The target was the bacterial divalent ion tolerance protein CutA1, with this sequence: MGTLPSPARCAMQDAPRKDKGRSPMPSMVYITASGPDEADAIAAALVERRLAACVNVLGPIRSVYRWEGAVEKATEVALIAKTADDRVQDLIGAVRSMHSYDVPCIVVLPVTTGNPDFLDWIHAETR

The starting binder was an antibody Fv, with these heavy and light chains: VH: QVQLVQSGAEVKKPGASVKVSCKAFGYTFTDHYMHWVRQAPGQGLEWVGWIYPDSGDTNYAQKFQGRVTMTRDTSISTAYMELSRLRSDDTAVYYCARSDSGTYIQAIWGQGTMVTVSS VL: DIQMTQSPSSVSASVGDRVTIACRASESVIKLNNWYQQRPGKAPQLLIYAARKLQSGVPSRFSGSGSGTDFTLTINSLQPEDFATYYCQQDMKEPPTFGGGTKLEIK

Predicted structure:
Amino acid sequence: MGTLPSPARCAMQDAPRKDKGRSPMPSMVYITASGPDEADAIAAALVERRLAACVNVLGPIRSVYRWEGAVEKATEVALIAKTADDRVQDLIGAVRSMHSYDVPCIVVLPVTTGNPDFLDWIHAETR
Amino acid sequence: QVQLVQSGAEVKKPGASVKVSCKAFGYTFTDHYMHWVRQAPGQGLEWVGWIYPDSGDTNYAQKFQGRVTMTRDTSISTAYMELSRLRSDDTAVYYCARSDSGTYIQAIWGQGTMVTVSS
Amino acid sequence: DIQMTQSPSSVSASVGDRVTIACRASESVIKLNNWYQQRPGKAPQLLIYAARKLQSGVPSRFSGSGSGTDFTLTINSLQPEDFATYYCQQDMKEPPTFGGGTKLEIK
Repeated sequence: MGTLPSPARCAMQDAPRKDKGRSPMPSMVYITASGPDEADAIAAALVERRLAACVNVLGPIRSVYRWEGAVEKATEVALIAKTADDRVQDLIGAVRSMHSYDVPCIVVLPVTTGNPDFLDWIHAETR
Repeated sequence: QVQLVQSGAEVKKPGASVKVSCKAFGYTFTDHYMHWVRQAPGQGLEWVGWIYPDSGDTNYAQKFQGRVTMTRDTSISTAYMELSRLRSDDTAVYYCARSDSGTYIQAIWGQGTMVTVSS
Repeated sequence: DIQMTQSPSSVSASVGDRVTIACRASESVIKLNNWYQQRPGKAPQLLIYAARKLQSGVPSRFSGSGSGTDFTLTINSLQPEDFATYYCQQDMKEPPTFGGGTKLEIK
């Protein structure tokens, strides 16, 4: 059924989309923040600037790590940002600029496959 | 020594166009956004737009849309801003400024180019 | 567009004084507020980014604070070279917008 007037696909785009250079696969970016206020600030900034299509703030995590020879513990907040691969470097730069840590955890996890409409939405919302 | 060096002052009549250049030194030109910001005499700062030199992608402030064109030549590490249909209220110093990826934080500025539009 | 309202428009102070400049955004910019110094006849220079982070090479007498809509730049122990105009800027939303400036005159 392709009558689509505005040809819109369900993704709210009007393009009849046969894109040869189909968009890069998305990436998920795992981020830890010092607390909920920082996590919320990072999430809002990334979405507003279109550096991520969405950010999941997963809530508090307990971190266990080695620091200067000792095993230490902390409470942090984990986030997952969903973005296009070509936005990843800008995303990292933005998070570093606003993060309270000198060496923040910002780790990219490539997406190898997924729901194509969702992957297309990630691309569309990071343009 | 990271620096941005801009072309010299220009005097134009209303209705003309001006093209200002900004040559980058001391860093990889294609890795950083280049912004243009203007300042009318005695006034504050106004953002004009950006270009990303690697892709050539641009985005302009709405008030300049349709009159401004930003381009670059990556072989000589130079960005350009062209403003058309000049009016007397376009008289300003035009600055190029570099930001890091993902931010509008202008840490490196050119020396500025005075553009005077007079009848 | 997010409007940045800066106050005062000018201030006159003596060497050694503490000076505070205020900036208000028309909507929340979280901590995405930057401060620039512009000396007469020169390009602006970045002082503070992300509300409170000091740019490399900027003297520690400069500090920034605030979040949401209200931000301040503070200069402790004012020096003669601090004669300049100061601008705030939000970088939450495009277009990034600047405050109207505060001219600091040293007595």

The site was a mostly helical surface, where the target's small Ala41, Ala44 and Ala45 and its nonpolar Met98 lay alongside the charged Glu48, Arg49 and Asp90. Residues were numbered sequentially along each chain, not by an antibody scheme. Every structure and outcome here was computed, and none was measured.

The starting design served as the first template, the running best against which a swap was judged. Round one changed light-chain lysine 93 to arginine. In CDR-L3, the lysine had rested against the target's Glu48 and formed a salt bridge with it. The swap was predicted to be neutral, and lysine stayed. Arginine kept the salt bridge but not the packing, suggesting that either positive side chain served about equally.

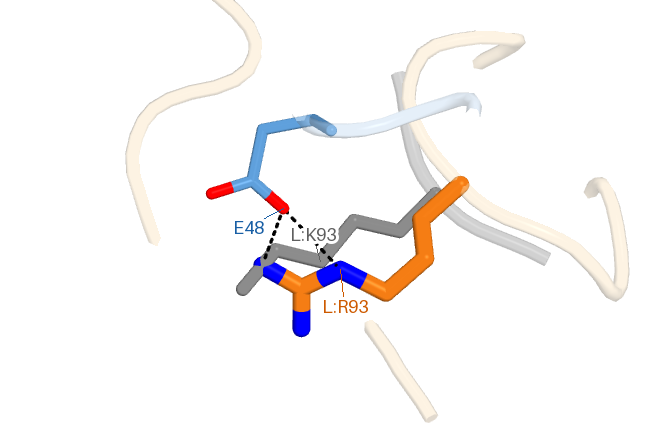
Light-chain lysine 93 (gray) to arginine (orange), with the target's Glu48 in blue. Here and below, any dashes link polar atoms that lie close in one sampled model; the text counts only contacts that most of the models share.

Round two took its neighbor, light-chain methionine 92, to leucine. The methionine had lain against the target's Ala45 and Glu48. The calculation favored this swap, and it entered the template. Leucine touched the same residues, so the contacts alone did not explain the gain. Perhaps its less flexible side chain was cheaper to hold in place.

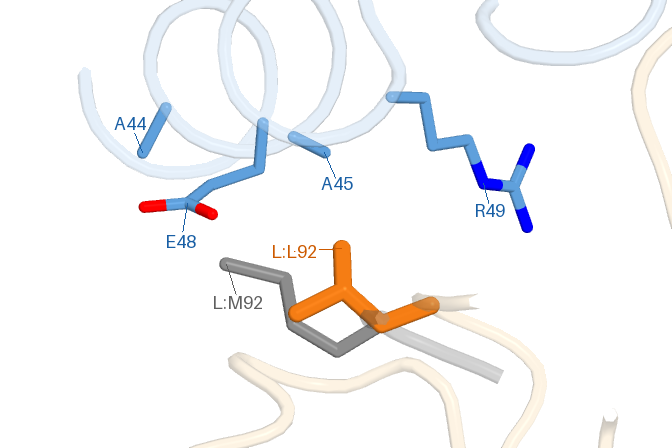
Light-chain methionine 92 to leucine, with the target's Ala44, Ala45, Glu48 and Arg49.

Round three changed light-chain leucine 92, on that same Ala45 and Glu48 patch, to asparagine. This was predicted to be strongly deleterious, so leucine remained. The variant could not be placed reliably on the target. Asparagine is close to leucine in size, which pointed to its polar amide as a poor match for the patch.

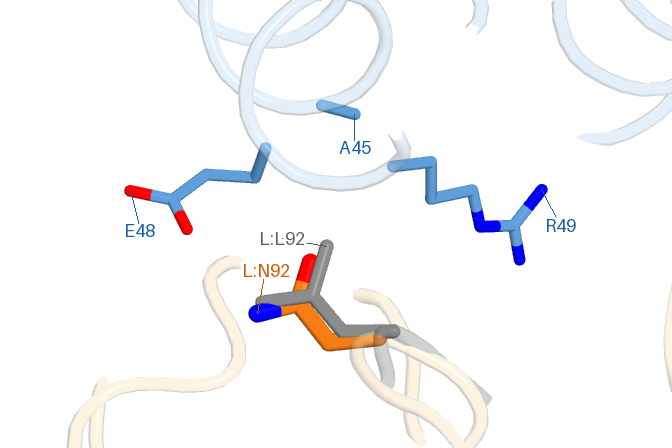
Light-chain leucine 92 to asparagine, overlaid on the template's pose, with the target's Ala45, Glu48 and Arg49.

In CDR-H3, round four swapped heavy-chain glycine 102 to proline. The glycine's backbone had hydrogen-bonded to the target's Arg49 and Asp90. Proline was heavily disfavored by the calculation and was dropped. No trustworthy arrangement of the complex emerged, possibly because the ring added bulk and restricted the backbone where the loop met the target.

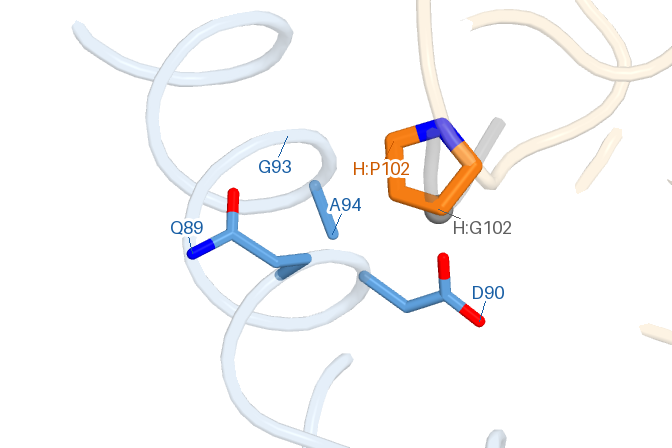
Heavy-chain glycine 102 to proline, with the target's Gln89, Asp90, Gly93 and Ala94.

Round five changed light-chain isoleucine 30 to tyrosine in CDR-L1, where the isoleucine had covered the target's Ala41, Ala44 and Ala45. The swap was predicted to be beneficial and was carried forward. Tyrosine lay across Asp40, Ala41 and Ala44, and its broad ring probably suited the flat surface left by the alanines.

Elsewhere, heavy-chain Tyr104 settled against the target's Arg49, while light-chain Leu32 and Leu92 reached its Ala45 and Ala44, respectively. Heavy-chain Gly102 lost its hydrogen bond to Asp90, and light-chain Lys93 its salt bridge to Glu48, so the benefit may have reflected this wider adjustment.

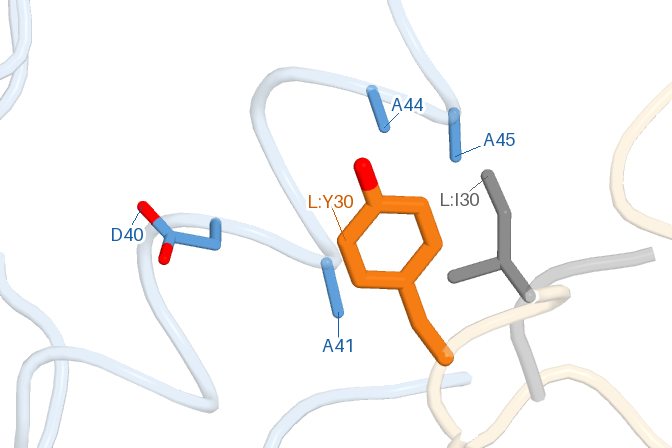
Light-chain isoleucine 30 to tyrosine, with the target's Asp40, Ala41, Ala44 and Ala45.

Round six took heavy-chain tyrosine 33 to phenylalanine. This CDR-H1 tyrosine had pressed against the target's Asp90 and hydrogen-bonded to it. The calculation strongly disfavored the swap, and tyrosine was retained. Phenylalanine only grazed Asp90, and a backbone hydrogen bond from light-chain Leu92 to the target's Arg49 also disappeared. Since only a hydroxyl had been removed, its bond to the carboxylate was likely an important anchor.

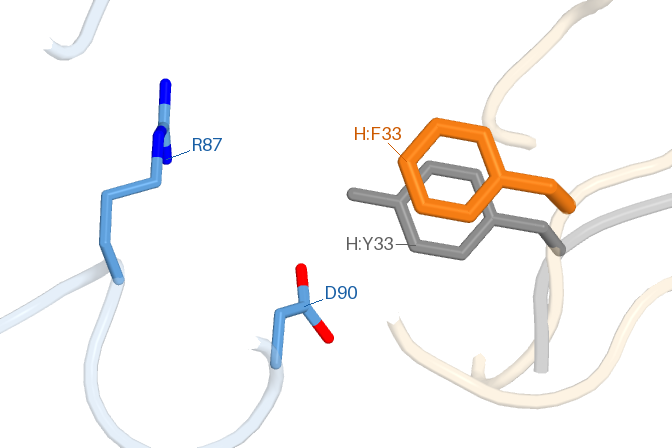
Heavy-chain tyrosine 33 to phenylalanine, with the target's Arg87 and Asp90.

In round seven, heavy-chain isoleucine 105 went to glutamate. The isoleucine, in CDR-H3, had just brushed the target's Ser97. The change was predicted to be deleterious and was not kept. Glutamate did gain a hydrogen bond to Ser97, but that may not have repaid the cost of drawing a charge partly out of water.

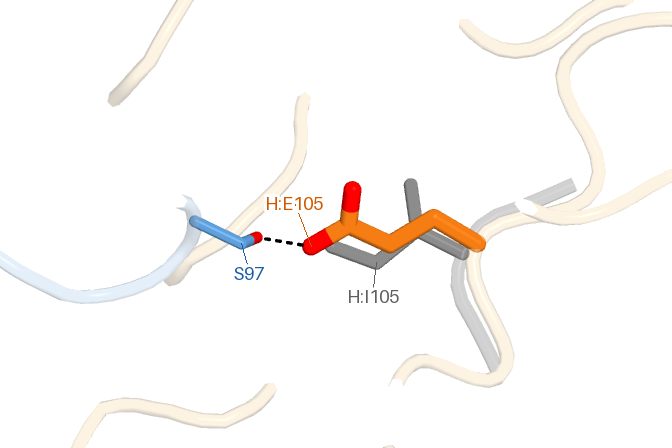
Heavy-chain isoleucine 105 to glutamate, with the target's Ser97.

Round eight swapped heavy-chain glycine 102 to alanine. In this template, the glycine's backbone bonded to the target's Arg49. Alanine was predicted to be highly deleterious, leaving the template unchanged. The complex had no dependable modelled structure, and it seemed that even a methyl group crowded the site or disturbed the loop.

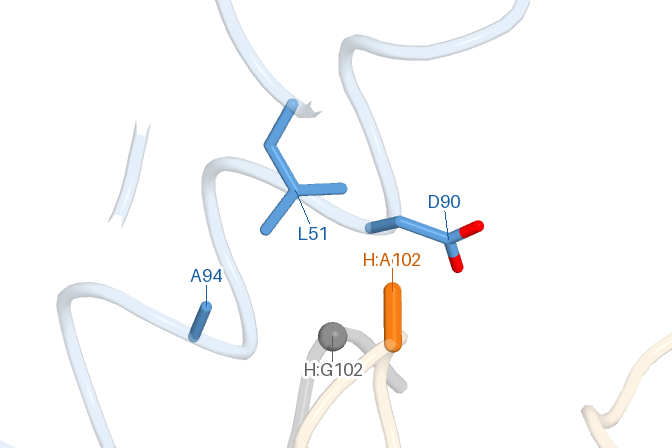
Heavy-chain glycine 102 to alanine, with the target's Leu51, Asp90 and Ala94.

Round nine changed the same heavy-chain glycine 102, with its bond to Arg49, to tyrosine. The calculation disfavored it by a wide margin, and glycine stayed. Again the antibody's placement was uncertain. With rigid, small and large replacements all faring badly, the position probably depended on glycine's tiny size or unusual backbone freedom.

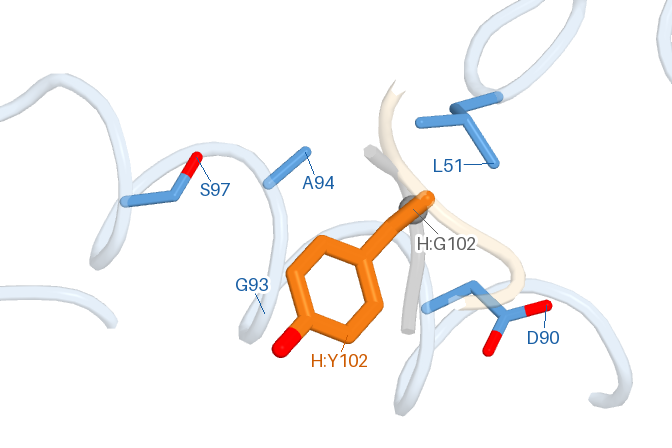
Heavy-chain glycine 102 to tyrosine, with the target's Leu51, Asp90, Gly93, Ala94 and Ser97.

Next door, round ten took heavy-chain threonine 103 to lysine. The threonine had made only glancing contact with the target's Arg49, Gly93, Ala94 and Ser97. Predicted to be strongly deleterious, the swap was discarded. No reliable binding geometry was available to explain it, though a long positive side chain might have been both cramped and repelled near Arg49.

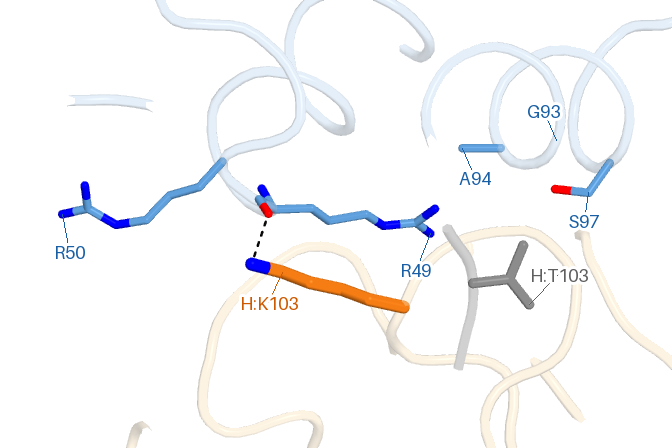
Heavy-chain threonine 103 to lysine, with the target's Arg49, Arg50, Gly93, Ala94 and Ser97.

Round eleven changed light-chain lysine 31 to phenylalanine. From CDR-L1, the lysine had scarcely reached the target's Glu38. This swap was favored by the calculation and joined the template. The ring nestled against the target's Glu38, Ala41 and Met98, while light-chain Leu32 gave up its contact with Ala45. The gain plausibly came from covering nonpolar surface that lysine had left exposed.

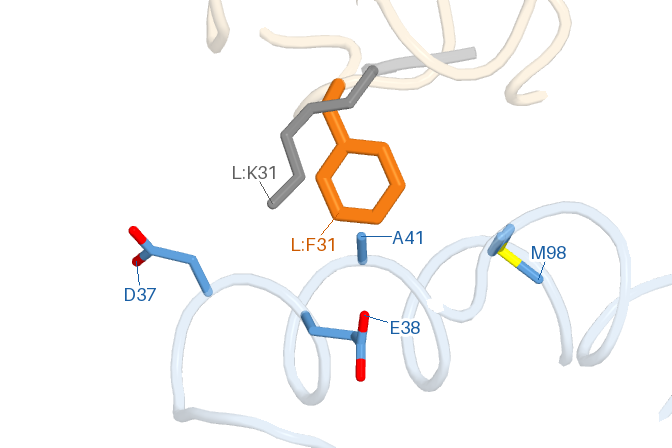
Light-chain lysine 31 to phenylalanine, with the target's Asp37, Glu38, Ala41 and Met98.

Round twelve swapped light-chain arginine 52 to lysine in CDR-L2, where the arginine had made no lasting contact with the target. The calculation had no real preference, so arginine remained. Lysine did not engage the target either, as might be expected of a conservative change away from the interface.

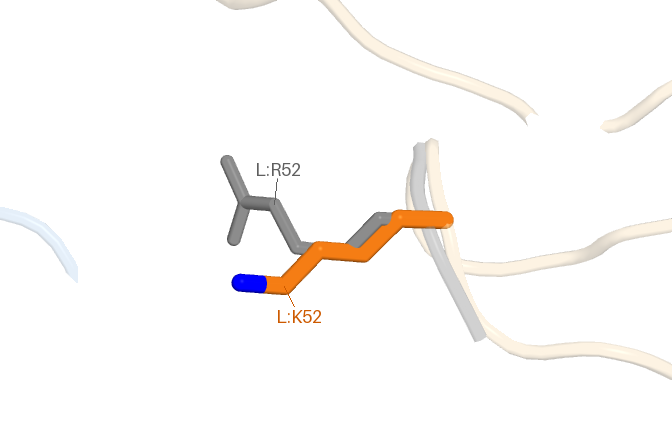
Light-chain arginine 52 to lysine, with no target residue near enough to be drawn.

Round thirteen took heavy-chain aspartate 57 to tyrosine. This CDR-H2 aspartate had no consistent partner on the target. The effect was predicted to be neutral, and the template stood. Tyrosine found no stable partner either, suggesting that an added ring offered little without a surface to settle on.

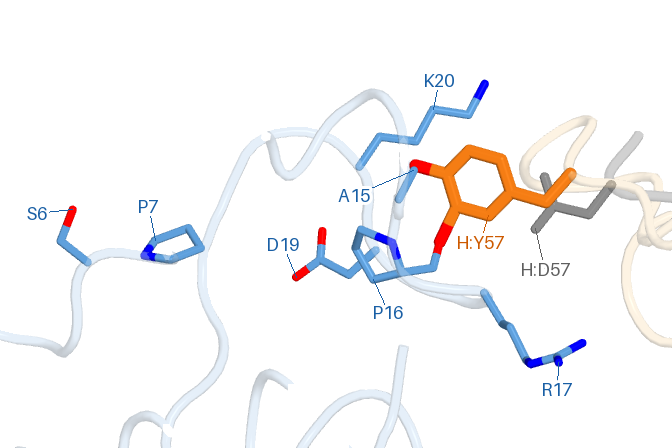
Heavy-chain aspartate 57 to tyrosine, with target residues including Pro16, Arg17, Asp19 and Lys20.

Round fourteen changed heavy-chain tyrosine 104 to glycine in CDR-H3, where the ring had leaned on the target's Arg49. The swap was sharply disfavored by the calculation and was set aside. Glycine hardly met Arg49, and the antibody shifted on the target. Heavy-chain Tyr33 lost its packing and hydrogen bond with Asp90, and heavy-chain Gly102 its bond to Arg49. New contacts, from heavy-chain Ser101 to the target's Ala94 and light-chain Leu32 to its Ala45, did not compensate. The ring appeared to brace the heavy chain's whole arrangement.

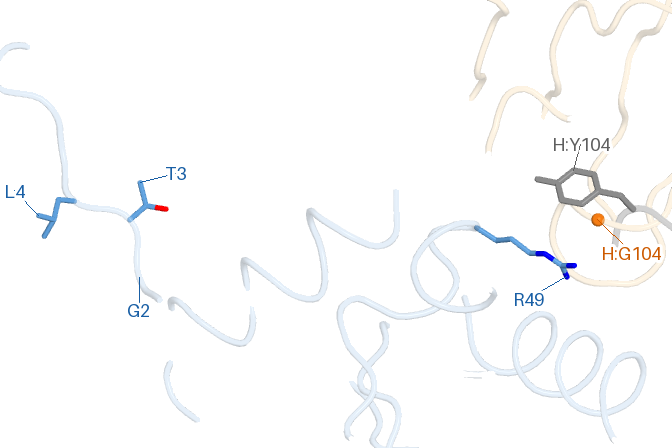
Heavy-chain tyrosine 104 to glycine, with the target's Gly2, Thr3, Leu4 and Arg49.

Round fifteen swapped light-chain aspartate 91 to tryptophan. This CDR-L3 residue had held the target's Arg49 through a salt bridge and a backbone hydrogen bond. Tryptophan was predicted to be deleterious, and aspartate was kept. The ring lay against Arg49, but both polar interactions vanished, as did the backbone bond from light-chain Leu92. Packing was apparently a poor substitute for pairing the arginine's charge.

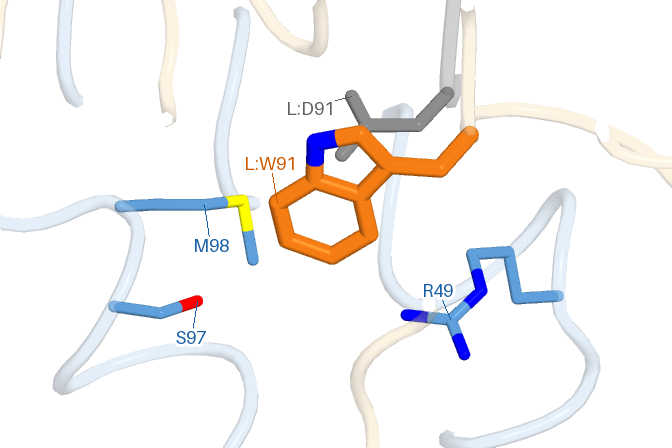
Light-chain aspartate 91 to tryptophan, with the target's Arg49, Ser97 and Met98.

The best design overall carried three light-chain swaps: methionine 92 to leucine, isoleucine 30 to tyrosine and lysine 31 to phenylalanine. The calculation strongly favored it over the start, and its interface was predicted with confidence.

Its sequence was: VH: QVQLVQSGAEVKKPGASVKVSCKAFGYTFTDHYMHWVRQAPGQGLEWVGWIYPDSGDTNYAQKFQGRVTMTRDTSISTAYMELSRLRSDDTAVYYCARSDSGTYIQAIWGQGTMVTVSS VL: DIQMTQSPSSVSASVGDRVTIACRASESVYFLNNWYQQRPGKAPQLLIYAARKLQSGVPSRFSGSGSGTDFTLTINSLQPEDFATYYCQQDLKEPPTFGGGTKLEIK

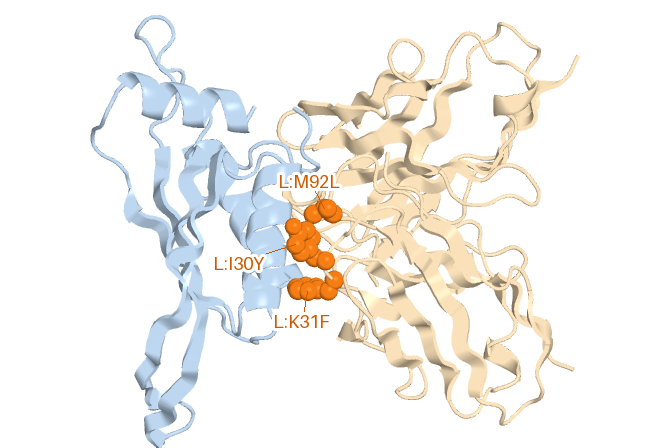
The whole final complex, with the target pale blue, the binder pale orange and the side chains that differ from the start as orange spheres.

Taken together, the predictions favored a binder that paired the target's Arg49 and Asp90 with suitable partners. Arg49 called for an acidic side chain at light-chain 91, a tyrosine ring at heavy-chain 104, and backbone hydrogen bonds from heavy-chain Gly102 and light-chain Leu92. Asp90 called for the hydroxyl of heavy-chain Tyr33. Over the target's alanine-rich helix and Met98, the preference was for aromatic rings at light-chain 30 and 31 and a nonpolar leucine at light-chain 92. Heavy-chain Ser101 on Asp90, light-chain Leu32 on Met98 and light-chain Lys53, bonded to the backbone of Ser97 and His99, also met the target but were never varied.

The predictions argued against replacing heavy-chain Gly102, removing the hydroxyl at heavy-chain 33 or the ring at 104, and putting lysine at heavy-chain 103 or glutamate at 105. On the light chain, they disfavored a polar amide at 92 and a bulky ring in place of the charge at 91.